The target is a DUF3598 domain-containing protein from Sphingomonadales.

Target sequence: MGNRAALEAAMPAMMLHEGWWDGWYRHYDADGALIDAHKVKTHCEFPDAGEWHYIQHNWLSWEDGRQATYEFGGRLEGERLFWATDRFSGHGWQTDEDTLMLKLDRLDVPGACYVEMINIAPDGQSRARTWQWFRDGAPWKRTLCDEERIPAP

Starting binder: MKKLTLEEFFDITYEIAKREELSDEEYRELALAVANILYKGLGYKGRVKMSKIIFNYNRKFYKDRKFFKKLFKRR

Predicted complex (target, then binder):
Amino acid sequence: MGNRAALEAAMPAMMLHEGWWDGWYRHYDADGALIDAHKVKTHCEFPDAGEWHYIQHNWLSWEDGRQATYEFGGRLEGERLFWATDRFSGHGWQTDEDTLMLKLDRLDVPGACYVEMINIAPDGQSRARTWQWFRDGAPWKRTLCDEERIPAP
Amino acid sequence: MKKLTLEEFFDITYEIAKREELSDEEYRELALAVANILYKGLGYKGRVKMSKIIFNYNRKFYKDRKFFKKLFKRR
């Protein structure tokens, strides 16, 4: 079974996210104050073969002109996707036909991790990502990411 | 039938987690499972509100467990 077919069989909810997304990240501190906001363009792809079952590209931009670009891959093991990069590591799973959960450790920020819930709209055209951050076990901050599907550039 | 508010749902979740002596990680997972069930009945404003409630209850649970560990020297 090729990589795409294996992922589709094990995590069909993940396949709903294939394609291109455009949206916003908004980061809030423990008191609910907005501490940062930036745009994101996201590409989710599911290759048929090779090392990865999932590849994600993120393009971030801030109003002040800062930009960042990230690419990372995930490997399917059982019914979970695993990520291991120099910045973060962890895994994701589905809880039902259209909800994803992730738990990731931020290796570039000592003691930091987050748990993310990703919900996709029934028409597949929008998704909402909700992050709860922890540092040294303590709840730290929140992130909300809201994205709309766009055509391939 | 009486419909629970989001806060009442998380109050119940919190009390169960406290009674069962869940770890912080176990509580986080339970809270997310509850949130997932409730999310399907909420719109965008409800999701934003729920995210704040989850954070506040995670913080409450963490503080209460830290206090009890200190008081009782849990193993």

All the structures and outcomes here are model predictions, and none has been tested in the lab.

The first mutant was Y39→W/K52→E/F55→L, and on this prediction it would bind far more weakly than the starting design. The binder's Y39 had rested against the target's N119. On the next helix, K52 had touched target R142, and F55 had nestled among A30 and P139 through R142. Leucine may have been too small to replace that ring, but the mutant had no reliable pose to inspect. The starting design remained the running best.

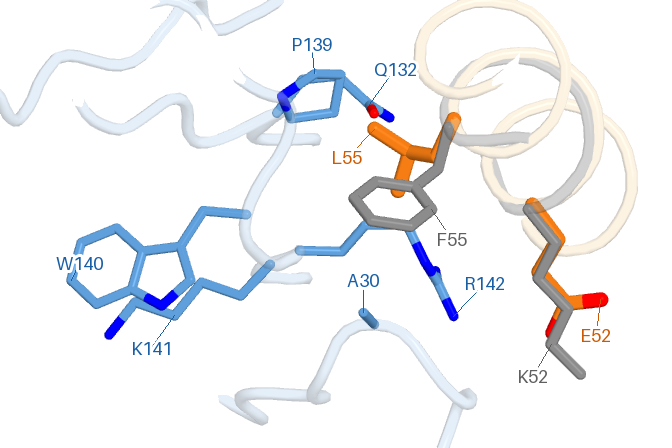
F55→L and K52→E overlaid on the earlier pose near target A30, Q132 and P139–R142, with old side chains gray, new ones orange and target residues blue. The close-ups each come from a single predicted structure, whose polar contacts are dashed; the text counts only contacts that most of the models share.

Following R28→L/R59→E/Y62→R, predicted binding was reduced. The binder's R28 had touched target F134 and hydrogen-bonded to the G137 backbone, whereas leucine met V115 instead. On helix 3, R59 had bonded to the target's A30 backbone and, like Y62, leaned on P139. Neither replacement held a steady contact, and the pose shifted, suggesting that this end of the helix had helped position the binder.

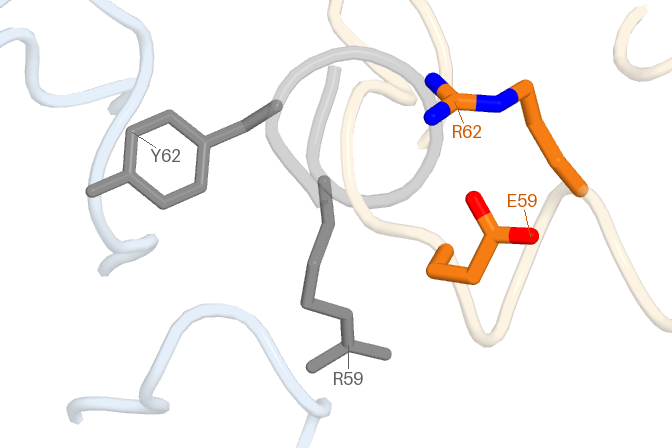
Y62→R and R59→E, with the old binder overlaid on the new pose and no target residue near enough to draw.

In silico, L32→F/K40→N/Y44→K lowered affinity sharply. The binder's L32, on helix 2, had sat against the target's greasy M101 and V115. Its loop residue K40 had paired with target D96 and D98, while Y44 only grazed D146. Neutral asparagine cannot make those salt bridges, but without a trustworthy pose no single mutation could be blamed.

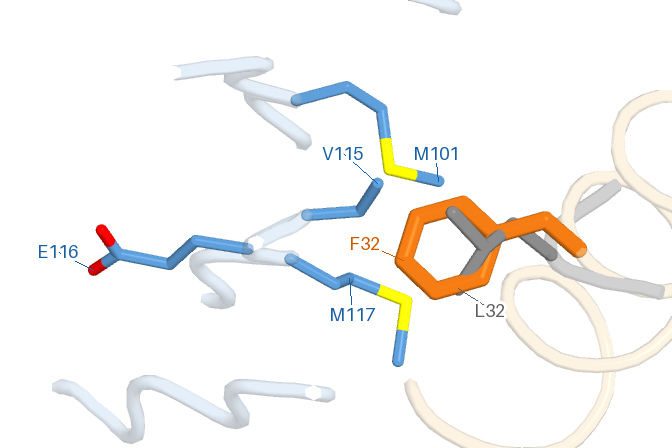
L32→F overlaid on the earlier pose, beside target M101, V115, E116 and M117.

Upon R28→M/L32→F/V48→D, the complex was predicted to form more readily, and this mutant became the running best. The binder's M28 gave up arginine's hydrogen bond but lay against target V115, Q132 and F134. F32 kept leucine's partners and added M117, T130 and Q132, while D48 touched L144 as valine had. Broader packing on this partly hydrophobic sheet was a plausible cause, though the three mutations shared the credit. Evidently L32→F could be accommodated, despite the previous mutant's result.

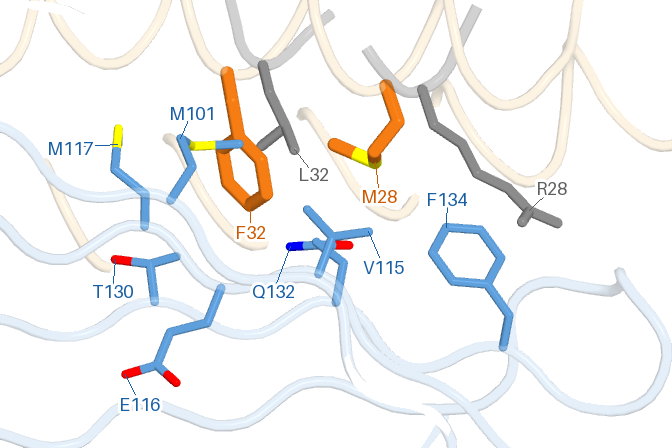
L32→F and R28→M among target M101, V115, M117, T130, Q132 and F134.

Next came F32→V/Y39→E/N58→H. Verdict: a large predicted loss, with no dependable pose. The binder's F32 had spanned the sheet from target M101 to Q132, Y39 had touched N119, and N58 had hydrogen-bonded to Q132 beside P139. A short valine probably could not cover the ring's footprint, although the other mutations may also have hurt.

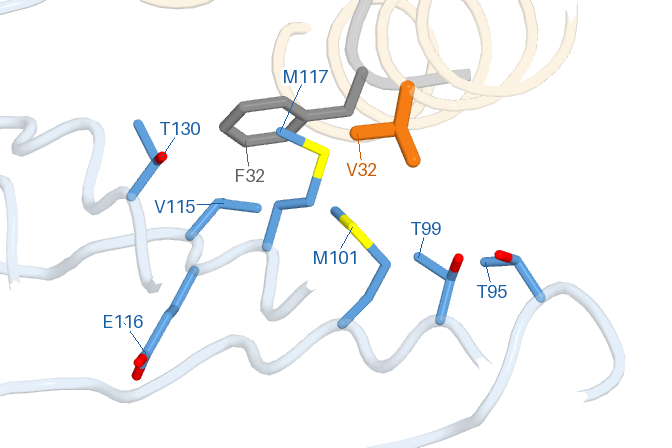
F32→V near target M101, V115, M117 and T130.

On this prediction, E25→R/Y39→F/F55→I would make binding much weaker. Binder position 25 merely traded a glancing contact with target K103 for one with H91, and F39 lost tyrosine's contact with N119. I55 still reached the target's A30, K141 and R142 but let go of P139 and W140, hinting that a compact, branched side chain filled this site less well than a flat ring.

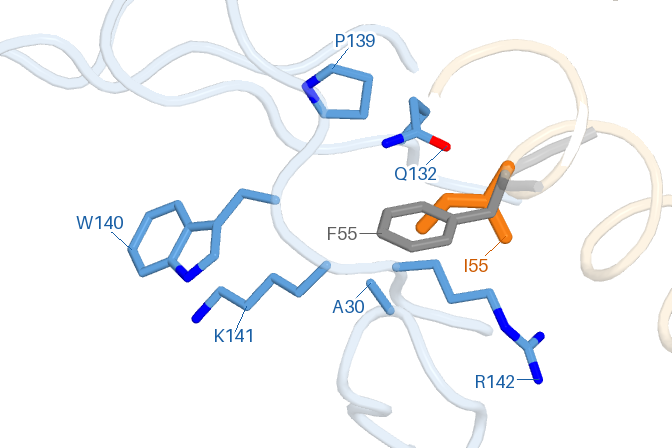
F55→I beside target A30, Q132 and P139–R142.

Following Y44→V/N58→L/R59→D, modelled binding was reduced. These helix 3 mutations removed the binder's hydrogen bonds from Y44 to the target's A121 backbone, from N58 to Q132 and from R59 to the A30 backbone. V44 only brushed target D146, L58 settled against Q132 and F134, and D59 still touched P139. As with the earlier glutamate, an acid at 59 could not stand in for arginine as a hydrogen-bond donor, which may have contributed.

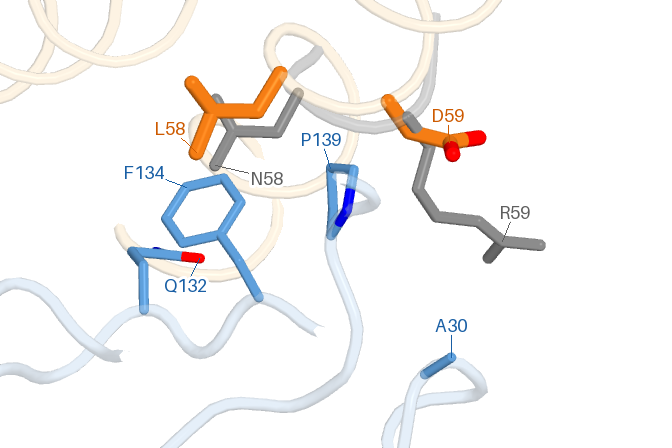
N58→L and R59→D near target A30, Q132, F134 and P139.

In silico, F32→M/K40→R/Y44→W cut affinity steeply. The binder's R40 preserved lysine's bonds to target D96, D98 and T99, and W44 moved from A121 and A128 to R26, L144 and D146. M32 held the target's M101 and M117 but lost V115, T130 and Q132. That shrunken footprint again suggested that a ring suited position 32, though the mutation was not isolated.

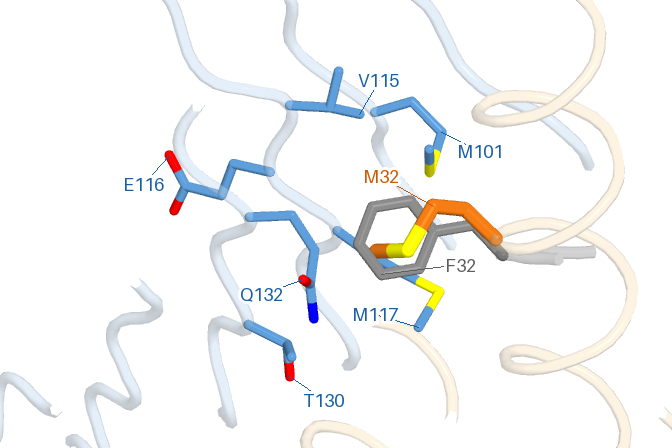
F32→M among target M101, V115, M117, T130 and Q132.

Upon K40→R/F55→I/Y62→P, the modelled complex formed far less readily and had no convincing pose. Arginine kept the charge at binder position 40, but the other mutations removed both rings flanking target P139, including the Y62 that had also covered G137 and A138. Proline, which lacks a backbone NH, may additionally have distorted helix 3.

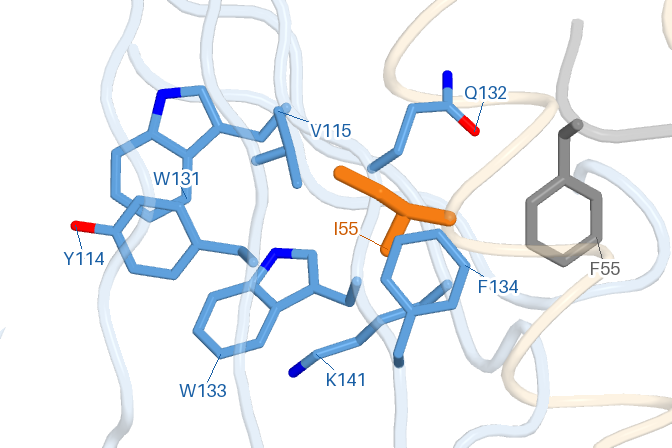
F55→I overlaid on the earlier pose, with target residues including Q132, F134 and K141.

I54→V was scored on its own. Verdict: a predicted loss. Both side chains on the binder's helix 3 touched target Q132, so the contacts did not explain it. Having one carbon fewer may have loosened packing there or within the binder.

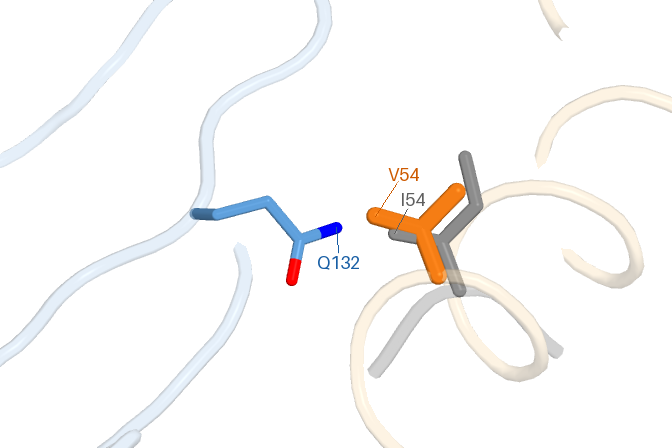
I54→V beside target Q132.

On this prediction, I37→K would leave binding about the same. Neither residue at this helix 2 position had a steady target partner, which probably made the charge tolerable. Elsewhere, the binder's E25 and E29 gained hydrogen bonds to target H91 and W93, and N36 lost one to D96, to no clear net effect. The mutation was not kept.

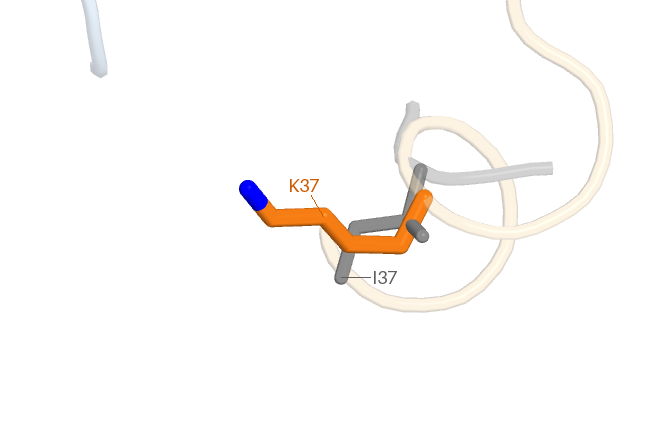
I37→K, with no target residue near enough to draw.

Following G41→Y, predicted binding was essentially unaltered, and the running best kept its glycine. This binder loop position made no lasting target contact before or after, so the added ring apparently had nothing to grip.

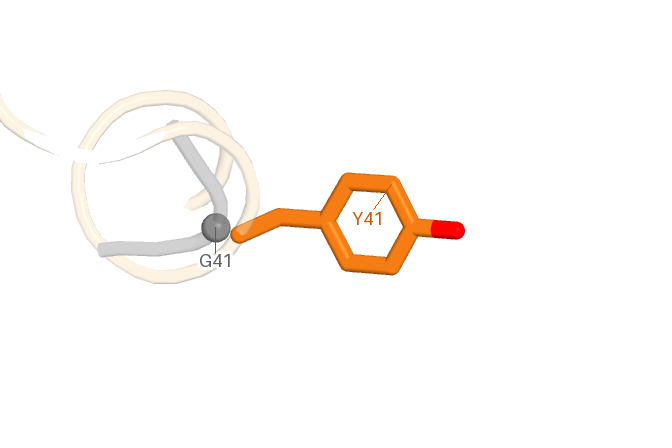
G41→Y, with no target residue within drawing range.

In silico, R47→I lowered affinity. From helix 3, the binder's arginine had formed a salt bridge with target D146, hydrogen-bonded to T130 and the R129 backbone, and lain along A128 and L144. Isoleucine only touched A128 and T130, and binder F32 lost its own contact with T130. As a lone mutation, this was good evidence that the site favored a long, charged hydrogen-bond donor over a short greasy group.

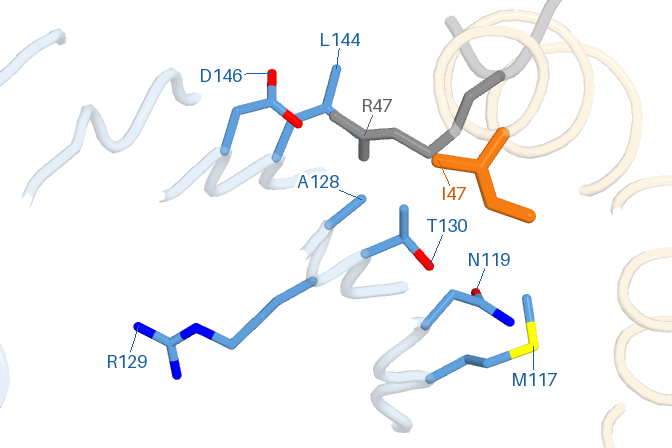
R47→I near target A128, R129, T130, L144 and D146.

Upon K40→E/S51→G/F55→L, the complex was expected to form much less readily, and no credible pose emerged. The binder's K40 had faced target D96 and D98, which would likely repel glutamate. Glycine removed the S51 hydroxyl that had bonded to target Q132 and R142, and also tends to loosen helices. Leucine again replaced the ring at 55. Any of these could have mattered.

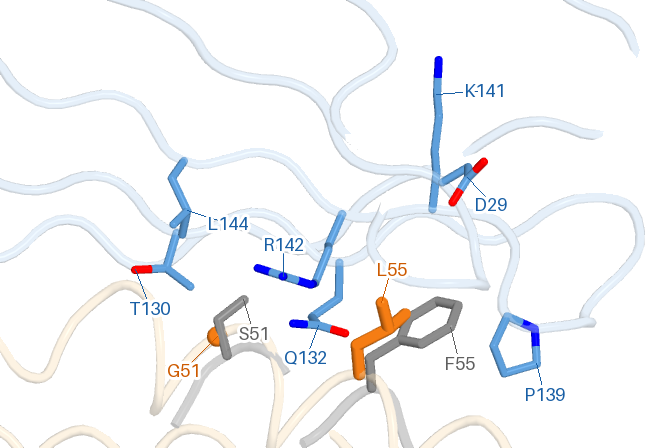
F55→L and S51→G overlaid on the earlier pose, near target Q132, P139, K141 and R142.

Then came Y44→P. Verdict: a predicted gain, and a new running best. The binder's tyrosine had bonded to the target's A121 backbone and touched A128, yet proline made no steady contact at all. Farther away, binder D24 gained a salt bridge to target K103, and E25 gained one to R80 plus a hydrogen bond to H91, while M28 and F32 lost F134 and V115 respectively. Proline often suits the start of a helix and may have subtly reseated helix 3, but local contacts did not explain the gain.

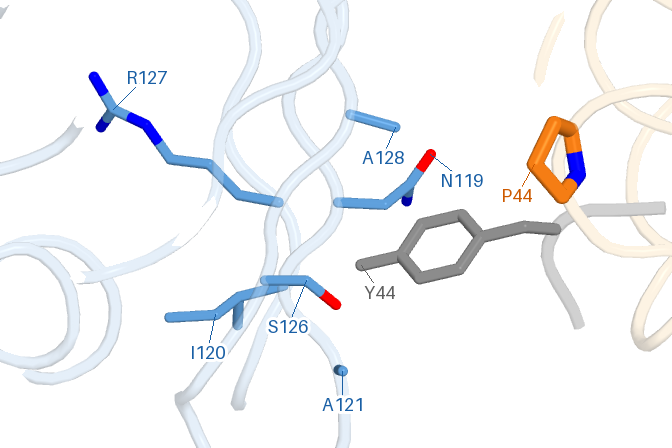
Y44→P near target N119, I120, A121 and A128.

On this prediction, K52→Q would make binding weaker. The binder's lysine had sat close to the like-charged target R142. Glutamine removed that apparent repulsion and hydrogen-bonded to R142 and the target's A30 and G32 backbones. However, the new bonds from binder D24 and E25 vanished, while the F134 and V115 contacts returned. The distant losses may have outweighed the tidier local chemistry, and lysine stayed.

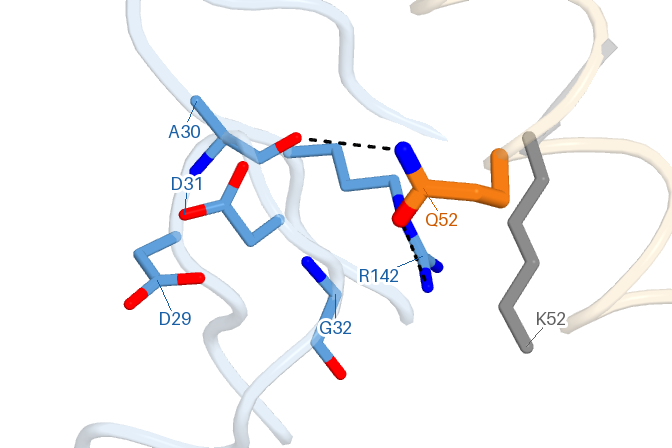
K52→Q near target A30, D31, G32 and R142.

The best design overall carried R28→M/L32→F/Y44→P/V48→D. It was predicted to bind far better than the start, with a confidently modelled interface.

Final binder: MKKLTLEEFFDITYEIAKREELSDEEYMELAFAVANILYKGLGPKGRDKMSKIIFNYNRKFYKDRKFFKKLFKRR

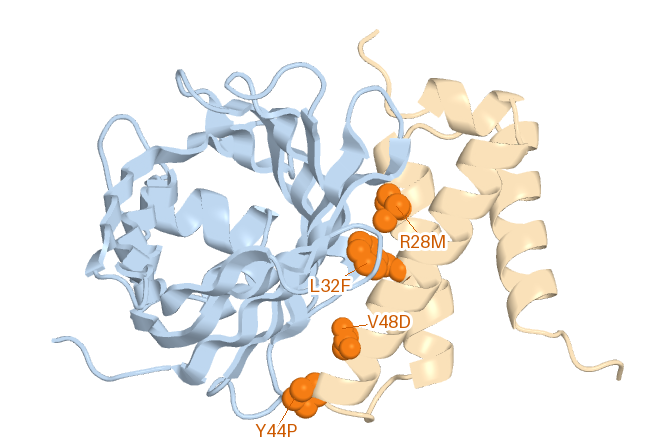
The final complex, with the target pale blue, the binder pale orange and side chains that differ from the start as orange spheres.

For this target, the predictions favored two binder helices laid across its strands. On helix 2, they favored methionine at 28 against target V115 and Q132, and phenylalanine at 32 over M101, M117, T130 and Q132. Acids at binder positions 24 and 25 met the target's basic K103 and R80.

On helix 3, the clearest preferences came from single mutations: proline over tyrosine at 44, arginine at 47 reaching target D146, lysine over glutamine at 52, and isoleucine over valine at 54. The binder's D48 and S51 offered a charge and a hydroxyl to target R142, while F55, R59 and Y62 gathered around P139, with R59 also pairing with D31.

The predictions argued against stripping the charge from binder position 47 and, less firmly because those mutations came in groups, against removing the rings at 32, 55 and 62, replacing Y39 or putting an acid at 59. The mutations at 37 and 41, which had no steady hold on the target, offered no predicted benefit.